# An antibody Fv against an archaeal DsrH-like protein

The binder, an antibody Fv, covers a helix of an archaeal DsrH-like protein, together with nearby strands and loops. This surface offers a stretch of hydrophobic side chains with acidic residues beside it.

Target sequence: MNGGELLDDSENTTRDVFLLTKPPKSDRAKICLRLAALSKNAILYLAGDGVYNLLGDAIEALPSARIFACKEDLEARGVQPGRIAETHCDFYDILVEEMMLDGNRIYTF

Starting Fv: VH: QVQLKESGPGLVAPSQSLSITCTVSGFSLSKKMMSWIRQPPGKGLEWLGVIGSRGRTKYNSAFLSRLSISKDNSKSQVFLKMNSLQTDDTAIYYCVRWIGGEDNVWGAGTTVTVSS VL: DVLMTQTPLSLPVSLGDQASISCRSSQSEEDELEFTFREWYLQKPGQSPQLLIYKVSNRGSGVPDRFSGSGSGTDFTLKINRVEAEDLGLYYCFQITPGQFTFGGGTKLEIK

The predicted pose of the binder on its target:
């Protein structure tokens, strides 16, 4: 697990970017986490009710993925990110740049 | 304290090329995404393209063949180049620092008129 | 490419009226749009656009509470409760989707 660093490698490297907005145990959250676990270059963004996935064990099965959580959504829901997710005031700036970069694969749930 | 200022040619003849410079202050171009947007007279806003913090670009597909965006982080400048201008390229051209979920910062714009 | 259909194109009002402006995204997958950034801008004559609403329903800094945004799926709406003279101008919806920034066609809010 790592945390605390912004993404620094965006030069035509293909990444699987997963945006998860659904709570744990929903079908979309289950599919999202399974696909992220299969990806060798996964970045997981948690927003909305998606931040509740930090409370479950399934997300800990993603040791190679970088995990970002929206600070505002965490605070609104009383969820702590722990050590497995980075929180930044720049969350949406980072997410939008990932959405706009060439070669990234974007999966929303 | 954040400022963006566009500087362009004003009047350009048809078939010529456009170059506009956006000079920024109050932040680092290496950390933010910048966009170019234009507005023809009496018409709506049209996104042209974006340059990311690390220099990657994405363009509106309608302009892909004739548009180039670049920047120089050390000079705090973002550049727009557009080739093969026609009269319908007459517009106010804006540079914009995009900030997700917060107030975007717009330049005042520079008017470019394409006329013989 | 995603298209934004903004209605109406012109909205004449009397001061104090309620006004409503709508946008529809051509993107058909509802779940893919759930996190799409949706914003509203006001452009007064001779000025750059200024932010009113971000993330569908959040008011920008200093924006009066007579402005409200709502929406779900492909549709989103700006409402102005009790229009004031300072509210007149051009309104634009705006959406971010993967690889694309898209503006609606604009709505001119003007006095009858």
């Amino acid at each position: 697990m790592n945390g605390g660093e912004l993404l620094d490698d965006s030069e035509n490297t293909t990444r699987d970017v997963f945006l998860l907005t659904k709570p744990p145990k929903s079908d979309r959250a289950k599919i999202c986490l399974r696909l992220a676990a299969l990806s060798k270059n996964a970045i997981l963004y948690l927003a909305g009710d998606g931040v509740y996935n930090l409370l479950g064990d399934a997300i800990e099965a993603l040791p190679s993925a970088r995990i970002f959580a929206c600070k505002e959504d965490l605070e609104a829901r009383g969820v702590q990110p722990g050590r497995i997710a980075e929180t930044h005031c720049d969350f949406y700036d980072i997410l939008v740049e990932e959405m706009m970069l060439d070669g990234n694969r974007i999966y929303t749930f | 304290q954040v400022q963006l200022k566009e500087s362009g040619p004003g009047l350009v003849a048809p078939s010529q090329s456009l170059s506009i410079t956006c000079t920024v202050s109050g932040f680092s171009l290496s950390k933010k995404m910048m966009s170019w947007i234009r507005q023809p007279p009496g018409k709506g806003l049209e996104w042209l393209g974006v340059i990311g913090s690390r220099g990657r670009t994405k363009y509106n597909s309608a302009f892909l063949s004739r548009l180039s965006i670049s920047k120089d982080n050390s000079k705090s400048q973002v550049f727009l180049k557009m080739n093969s201008l026609q009269t319908d390229d007459t517009a106010i051209y804006y540079c914009v620092r995009w900030i997700g979920g917060e107030d975007n910062v717009w330049g005042a714009g520079t008017t470019v008129t394409v006329s013989s | 490419d995603v298209l934004m259909t903004q209605t109406p194109l012109s909205l004449p009002v009397s001061l104090g009226d309620q006004a409503s402006i709508s946008c529809r995204s051509s993107q058909s997958e509802e779940d893919e749009l759930e996190f799409t950034f949706r914003e509203w801008y006001l452009q007064k004559p001779g000025q750059s656009p200024q932010l009113l609403i971000y993330k569908v329903s959040n008011r920008g800094s200093g924006v009066p509470d007579r402005f409200s945004g709502s929406g779900s799926g492909t549709d989103f709406t700006l409402k102005i409760n009790r229009v004031e003279a300072e509210d007149l101008g051009l309104y634009y919806c705006f959406q971010i989707t993967p690889g694309q920034f898209t503006f609606g066609g604009g709505t001119k809010l003007e006095i009858k």

Numbering runs sequentially along each chain and follows no antibody scheme. Every structure and outcome here reflects a computed view of the interface, not a laboratory measurement.

At the start, light-chain F35, F37, I96 and F101 and heavy-chain W47 and W98 cover the target's Y92, L95, V96 and M100. Heavy-chain K32 forms salt bridges with target D90 and D93, and heavy-chain K58 with target D102. Each variant is built on, and compared with, the best design so far, called the parent sequence.

## The light-chain loops and CDR-H2

In the variant with light-chain E32S+P98M+G99W, predicted affinity matches the parent sequence, which stays in place. Light-chain M98 reaches target I106, whereas the proline only grazes target M99. However, light-chain position 99 loses its backbone hydrogen bond to target M99, and heavy-chain W47 leaves target M100. Gains and losses may cancel.

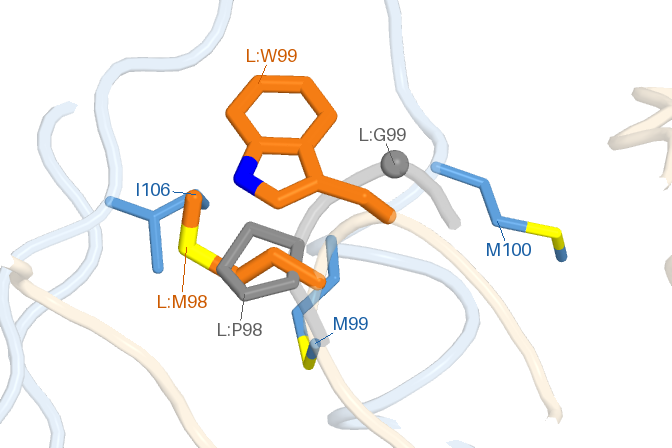
Light-chain P98M+G99W near target M99, M100 and I106, with old side chains gray, new ones orange and target residues blue. In every panel, a dashed line is a polar contact in that particular model; the text follows the consensus of the predictions, so the two can differ.

The change heavy-chain R54Y + light-chain K55F is neutral for predicted binding and is not kept. The tyrosine gives up the arginine's hydrogen bond to the backbone of target L7. The phenylalanine still rests on target Y92, trading a hydrogen bond there for nonpolar contact with target L19.

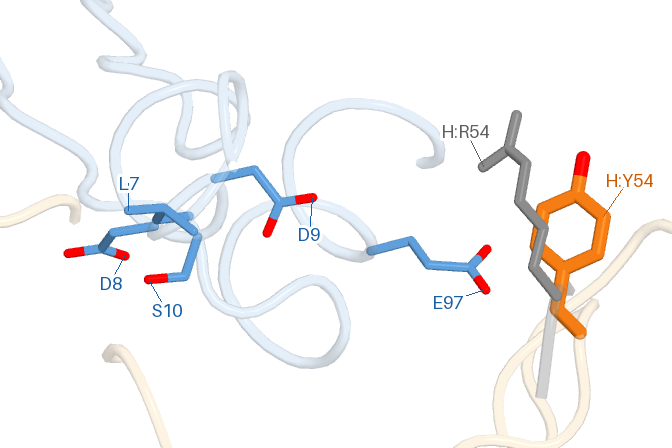
Heavy-chain R54Y with target L7, D8, D9, S10 and E97.

With light-chain E32I alone, the binder is expected to track the parent sequence closely, and the edit is set aside. Glutamate and isoleucine both merely brush target T108, which suggests that this position contributes little in the present pose.

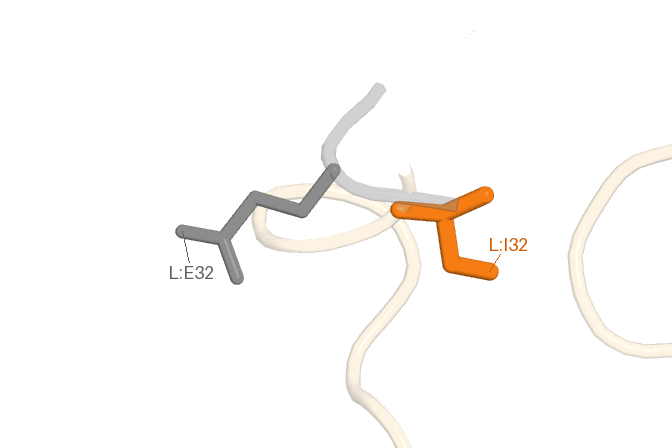
Light-chain E32I, with the old binder laid onto the new pose and no target residue near enough to draw.

For light-chain I96R+P98I, predicted binding deteriorates sharply, and the pair is dropped. In the parent sequence, light-chain I96 lies against target V96. The variant yields no reliable pose, so its contacts cannot be read. Burying a charge against a hydrophobic helix face is a plausible cause, although the edits are not tested separately.

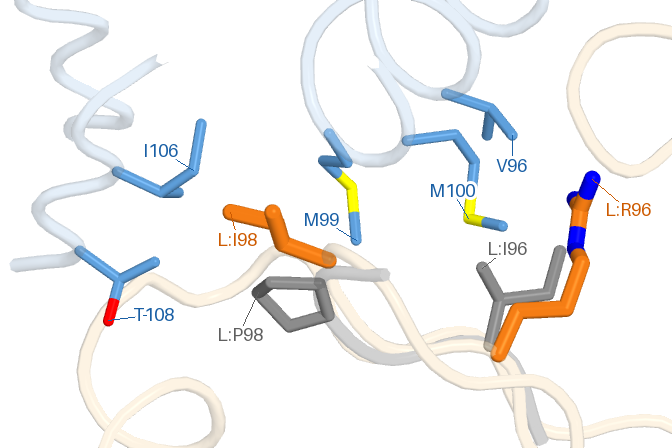
Light-chain I96R+P98I laid onto the earlier design's pose, near target V96, M99, M100 and I106.

In the variant with light-chain T97K+Q100D, computed affinity decreases, so the parent sequence stands. The original residues only skim the target's M99–M100 patch, and their charged replacements touch it even less. Light-chain I96 comes off target V96 and heavy-chain W47 off target M100, so the cost may lie in disturbed packing nearby.

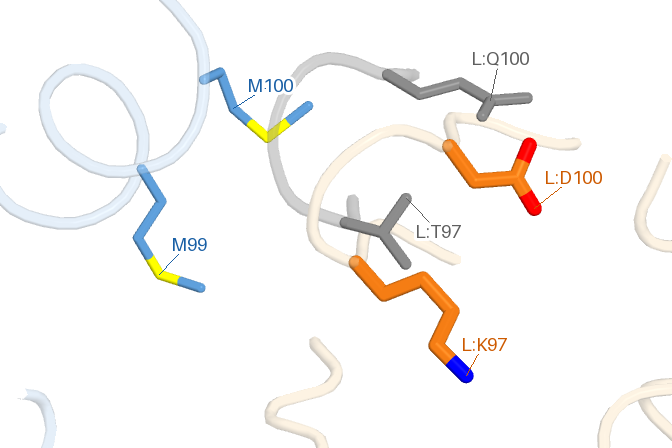
Light-chain T97K+Q100D beside target M99 and M100.

## Along the target helix and the loop beyond it

The heavy-chain S53D+G100A change is neutral for modelled binding and is not carried forward. The aspartate keeps a backbone hydrogen bond to target E97 but replaces the serine's side-chain bond with a close approach of like charges. The alanine adds contact with target Y92 while retaining the backbone bond to target D93. These effects may offset each other.

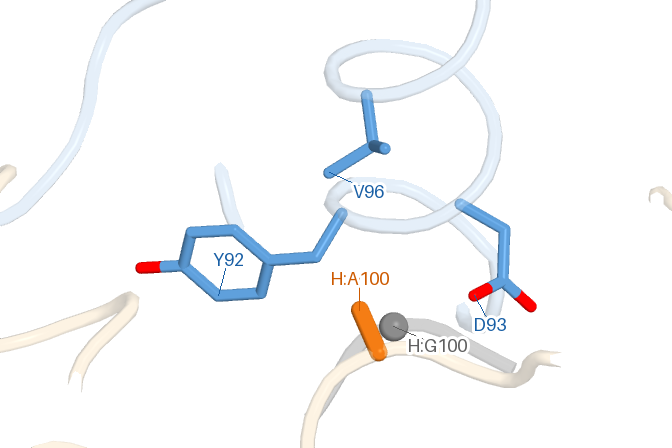
Heavy-chain G100A with target Y92, D93 and V96.

With heavy-chain R56H + light-chain P98Q, the binder is predicted to stay level with the parent sequence, which is retained. The histidine still lies on target L101 but lacks the arginine's hydrogen bond to the backbone of target D102. The glutamine meets target M99 and bonds to the backbone of target I106. The pose also moves, breaking the salt bridge between heavy-chain K32 and target D93.

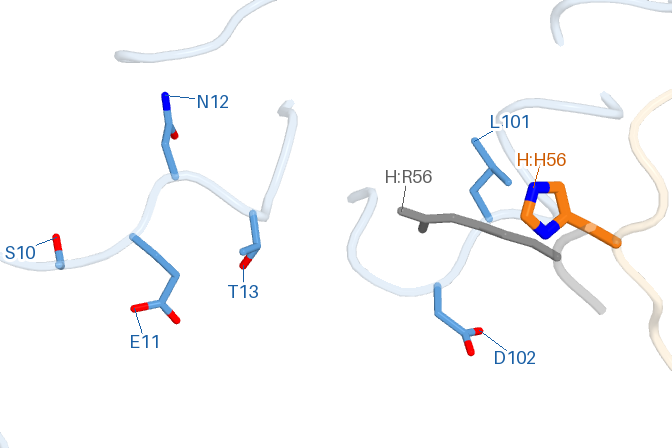
Heavy-chain R56H near target S10 through T13, L101 and D102.

For heavy-chain K58I + light-chain G99M, computed binding falls steeply, and both edits are discarded. No dependable pose emerges. Isoleucine cannot reproduce the lysine's salt bridge to target D102, and methionine may disturb the backbone bond from the glycine to target M99. An earlier variant tolerates tryptophan in place of that glycine, so the lost lysine is the likelier cause, though only by inference.

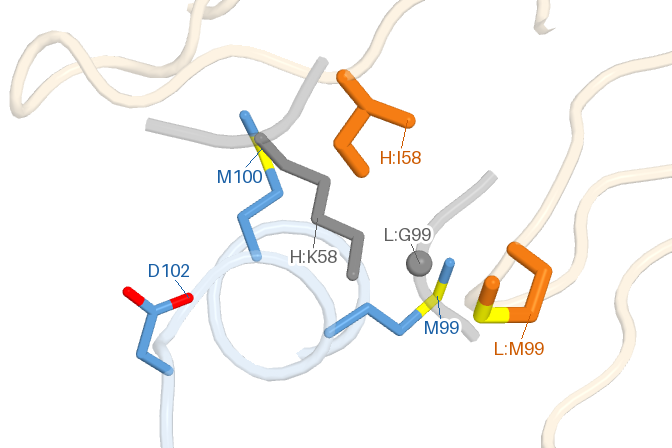
Heavy-chain K58I + light-chain G99M with target M99, M100 and D102.

In the variant with heavy-chain G100F + light-chain T36L, predicted affinity increases greatly, and this becomes the parent sequence. The phenylalanine keeps the backbone bond to target D93 and sets a ring against target Y92. The leucine reaches target L19 and Y92, where the threonine has no lasting contact. Enclosing the tyrosine with nonpolar groups plausibly explains the gain, but neither edit can be credited alone.

The binder also settles differently. Light-chain E32 now forms a salt bridge with target K22 and heavy-chain V50 meets target M100, while heavy-chain K32 loses its salt bridges.

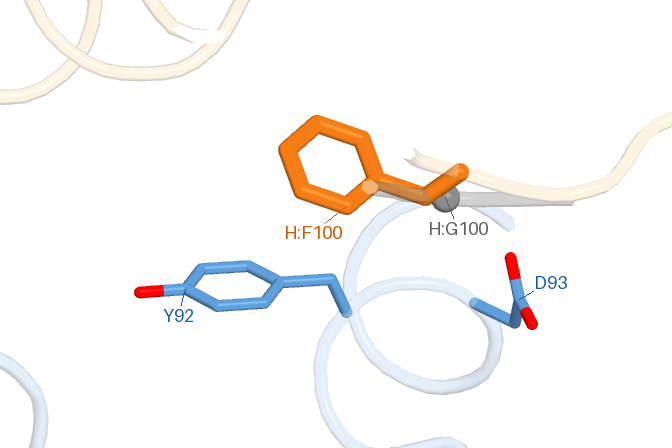
Heavy-chain G100F beside target Y92 and D93.

## The heavy-chain loops and their neighbours

The heavy-chain S30R change makes no clear difference to predicted binding and is left out. The serine only grazes target M1, and the arginine finds no stable partner, as might be expected at the rim of an interface.

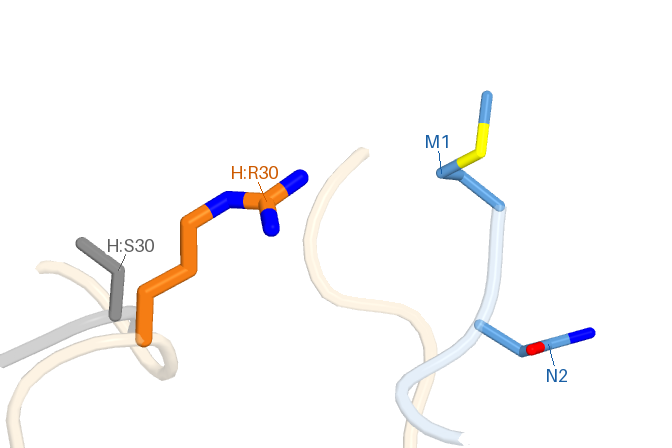
Heavy-chain S30R near target M1 and N2.

With heavy-chain R54G + light-chain I96F, the binder is expected to bind much like the parent sequence, so neither edit is adopted. The glycine gives up the arginine's contacts with target L7 and D9, including a salt bridge, but also removes a positive charge near target R15. The phenylalanine extends contact from target V96 to M99 and M100. Its tolerance here fits a preference for nonpolar side chains at light-chain position 96.

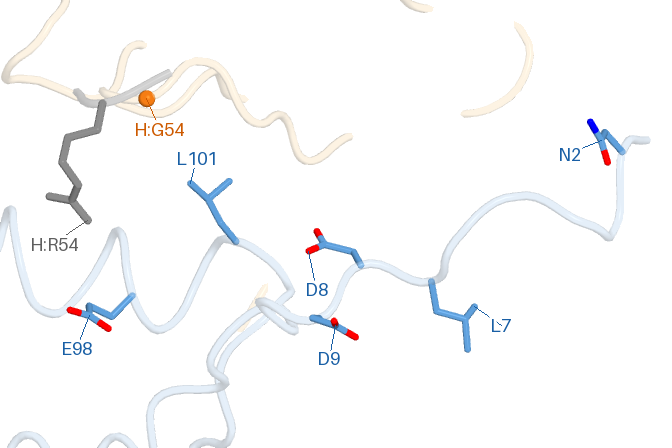
Heavy-chain R54G with target L7, D8, D9, E98 and L101.

For heavy-chain I99V, modelled binding is essentially unchanged, and the isoleucine stays. Either side chain makes only glancing contact with target D93, so the missing carbon probably matters little.

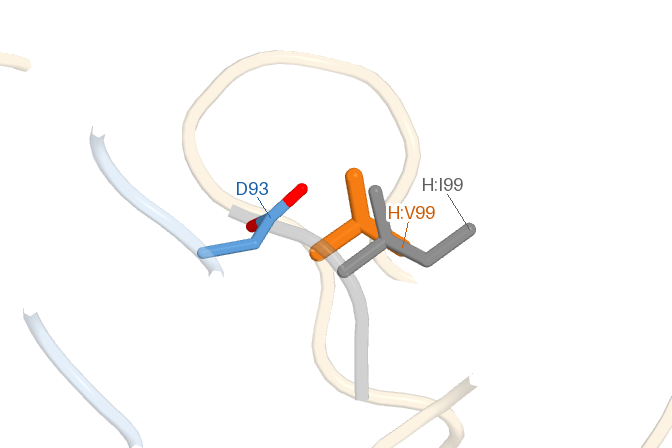
Heavy-chain I99V beside target D93.

In the variant with heavy-chain S53D alone, computed affinity matches the parent sequence, and the serine is kept. Again the backbone bond to target E97 survives while the side-chain bond gives way to neighbouring negative charges. The contacts do not clearly explain why this costs so little.

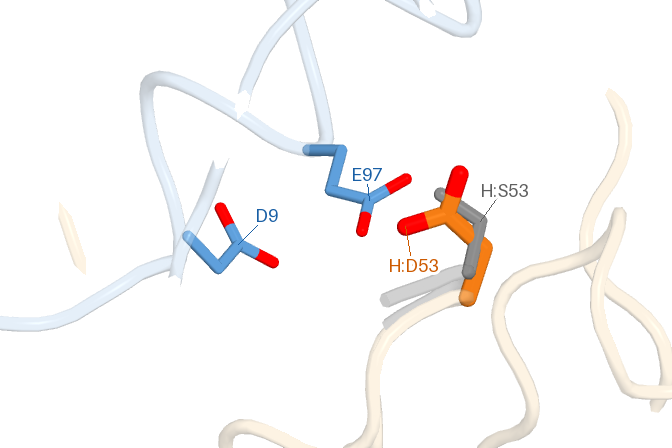
Heavy-chain S53D with target D9 and E97.

The heavy-chain R56H change, now on its own, helps predicted binding and enters the parent sequence. The arginine touches target D9 and L101 and bonds to the backbone of target D102, whereas the histidine lies against target E97, M100 and L101. Heavy-chain K58 also takes over from heavy-chain W47 on target M100. A compact ring may fit this end of the helix better, but the benefit seems to depend on context, since the same edit is neutral alongside light-chain P98Q in the starting design.

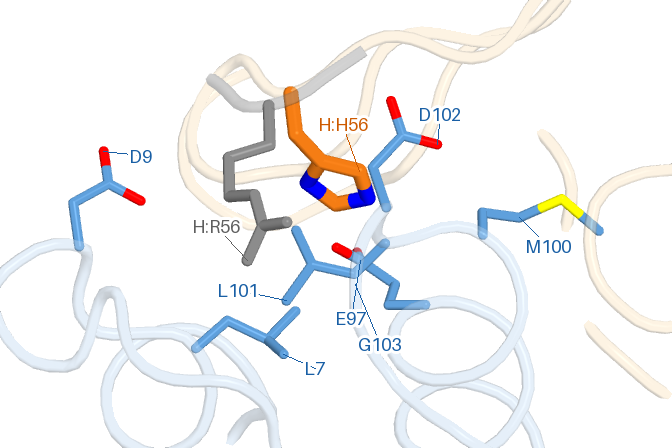
Heavy-chain R56H with target D9, E97, M100, L101 and D102.

## CDR-L1 across the helix and strands

With light-chain F37Y+T97Y, the binder is predicted to underperform the parent sequence, and the pair is rejected. Light-chain Y37 retains contact with target Y92, L95, V96 and M99 and adds a hydrogen bond to the backbone of target Y92. Light-chain position 97 remains marginal. Burying a hydroxyl may cost more than the bond returns, but the other edit, or the separation of heavy-chain H56 from target E97, could also matter.

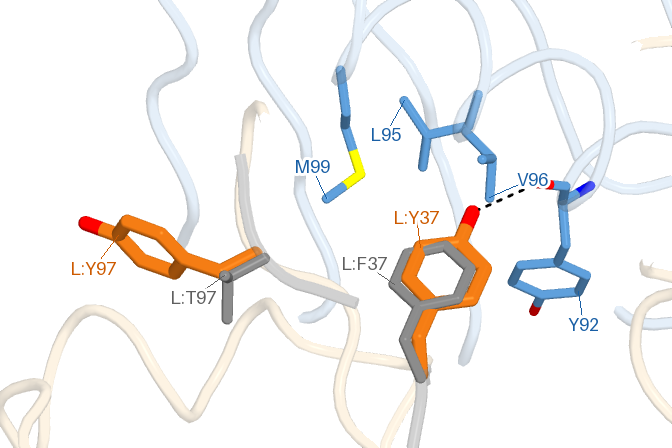
Light-chain F37Y+T97Y with target Y92, L95, V96 and M99.

For light-chain E32W+F37W, computed binding weakens, and the parent sequence is unchanged. Light-chain W32 only brushes target T108, losing the glutamate's packing on target T21, T108 and F109 and its salt bridge to target K22. Light-chain W37 covers the same helix residues as the phenylalanine, but light-chain L36 comes away from target Y92. Either large ring may fit poorly.

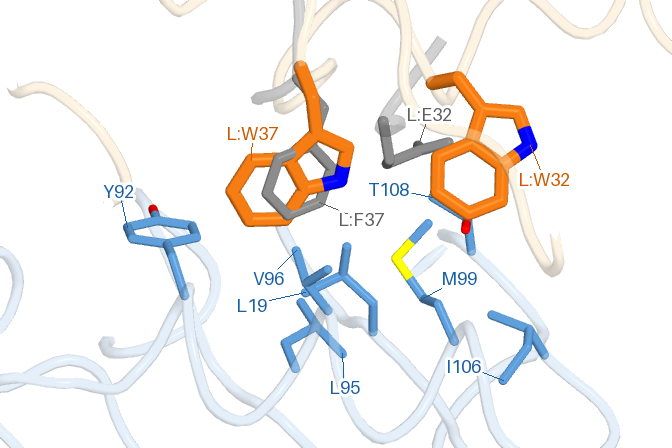
Light-chain E32W+F37W with target L19, Y92, L95, V96, M99 and T108.

In the variant with heavy-chain K32Y + light-chain E30D+E32I, predicted affinity increases, and all three edits are kept. Light-chain D30 rests on target T108 and hydrogen-bonds to it, where the longer glutamate has no steady partner. Light-chain I32 holds target T108 and F109 while giving up T21 and the K22 salt bridge. Heavy-chain Y32, like the lysine, hardly reaches target E97. The new bond is a plausible source of the gain, but no variant isolates it.

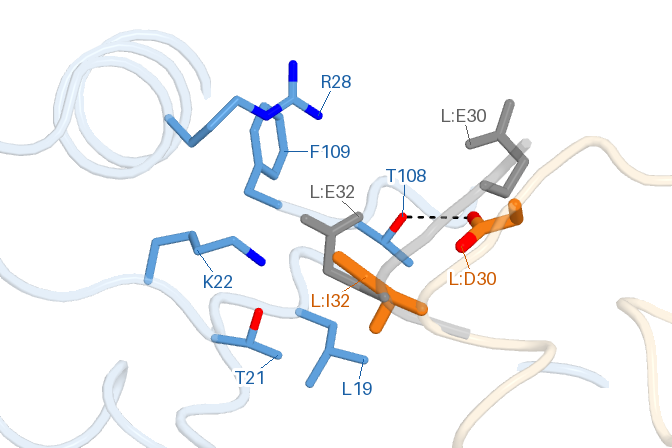
Light-chain E30D+E32I with target T21, K22, T108 and F109.

## The whole interface

This variant is the best design overall, with predicted binding far better than at the start. It carries heavy-chain K32Y+R56H+G100F and light-chain E30D+E32I+T36L.

Final Fv: VH: QVQLKESGPGLVAPSQSLSITCTVSGFSLSKYMMSWIRQPPGKGLEWLGVIGSRGHTKYNSAFLSRLSISKDNSKSQVFLKMNSLQTDDTAIYYCVRWIFGEDNVWGAGTTVTVSS VL: DVLMTQTPLSLPVSLGDQASISCRSSQSEDDILEFLFREWYLQKPGQSPQLLIYKVSNRGSGVPDRFSGSGSGTDFTLKINRVEAEDLGLYYCFQITPGQFTFGGGTKLEIK

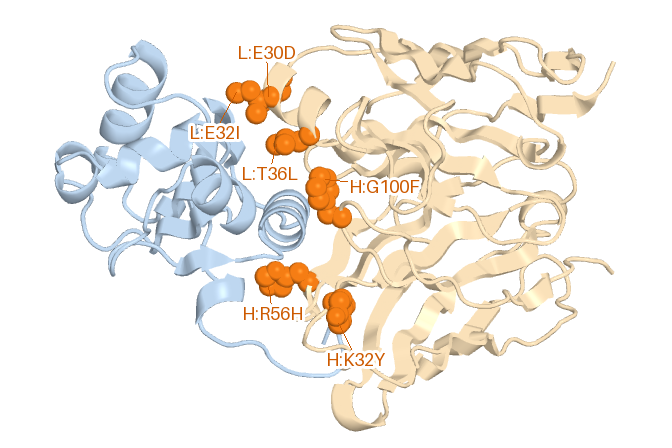
The final complex, with the target pale blue, the binder pale orange and side chains that differ from the start as orange spheres.

The predictions favor nonpolar cover over the target helix. Heavy-chain F100 and light-chain L36, which arrive together in the largest gain, flank target Y92. Light-chain F37 spans target Y92, L95, V96 and M99, supported by light-chain I96 and F101 and heavy-chain W98.

Around that core, they favor a histidine at heavy-chain position 56 against target L101 and a lysine at heavy-chain position 58 opposite target D102. On the strand bearing target T108 and F109, the preferred combination includes a short hydrogen-bond acceptor at light-chain position 30 and a medium-sized hydrophobic residue at light-chain position 32. Salt bridges appear unequal in value, since those to target D90, D93 and K22 disappear in variants that improve.

The cautions all come from combined edits. The predictions argue against adding charge at light-chain positions 96, 97 and 100, removing heavy-chain K58, enlarging light-chain F37, or placing tryptophan at light-chain position 32.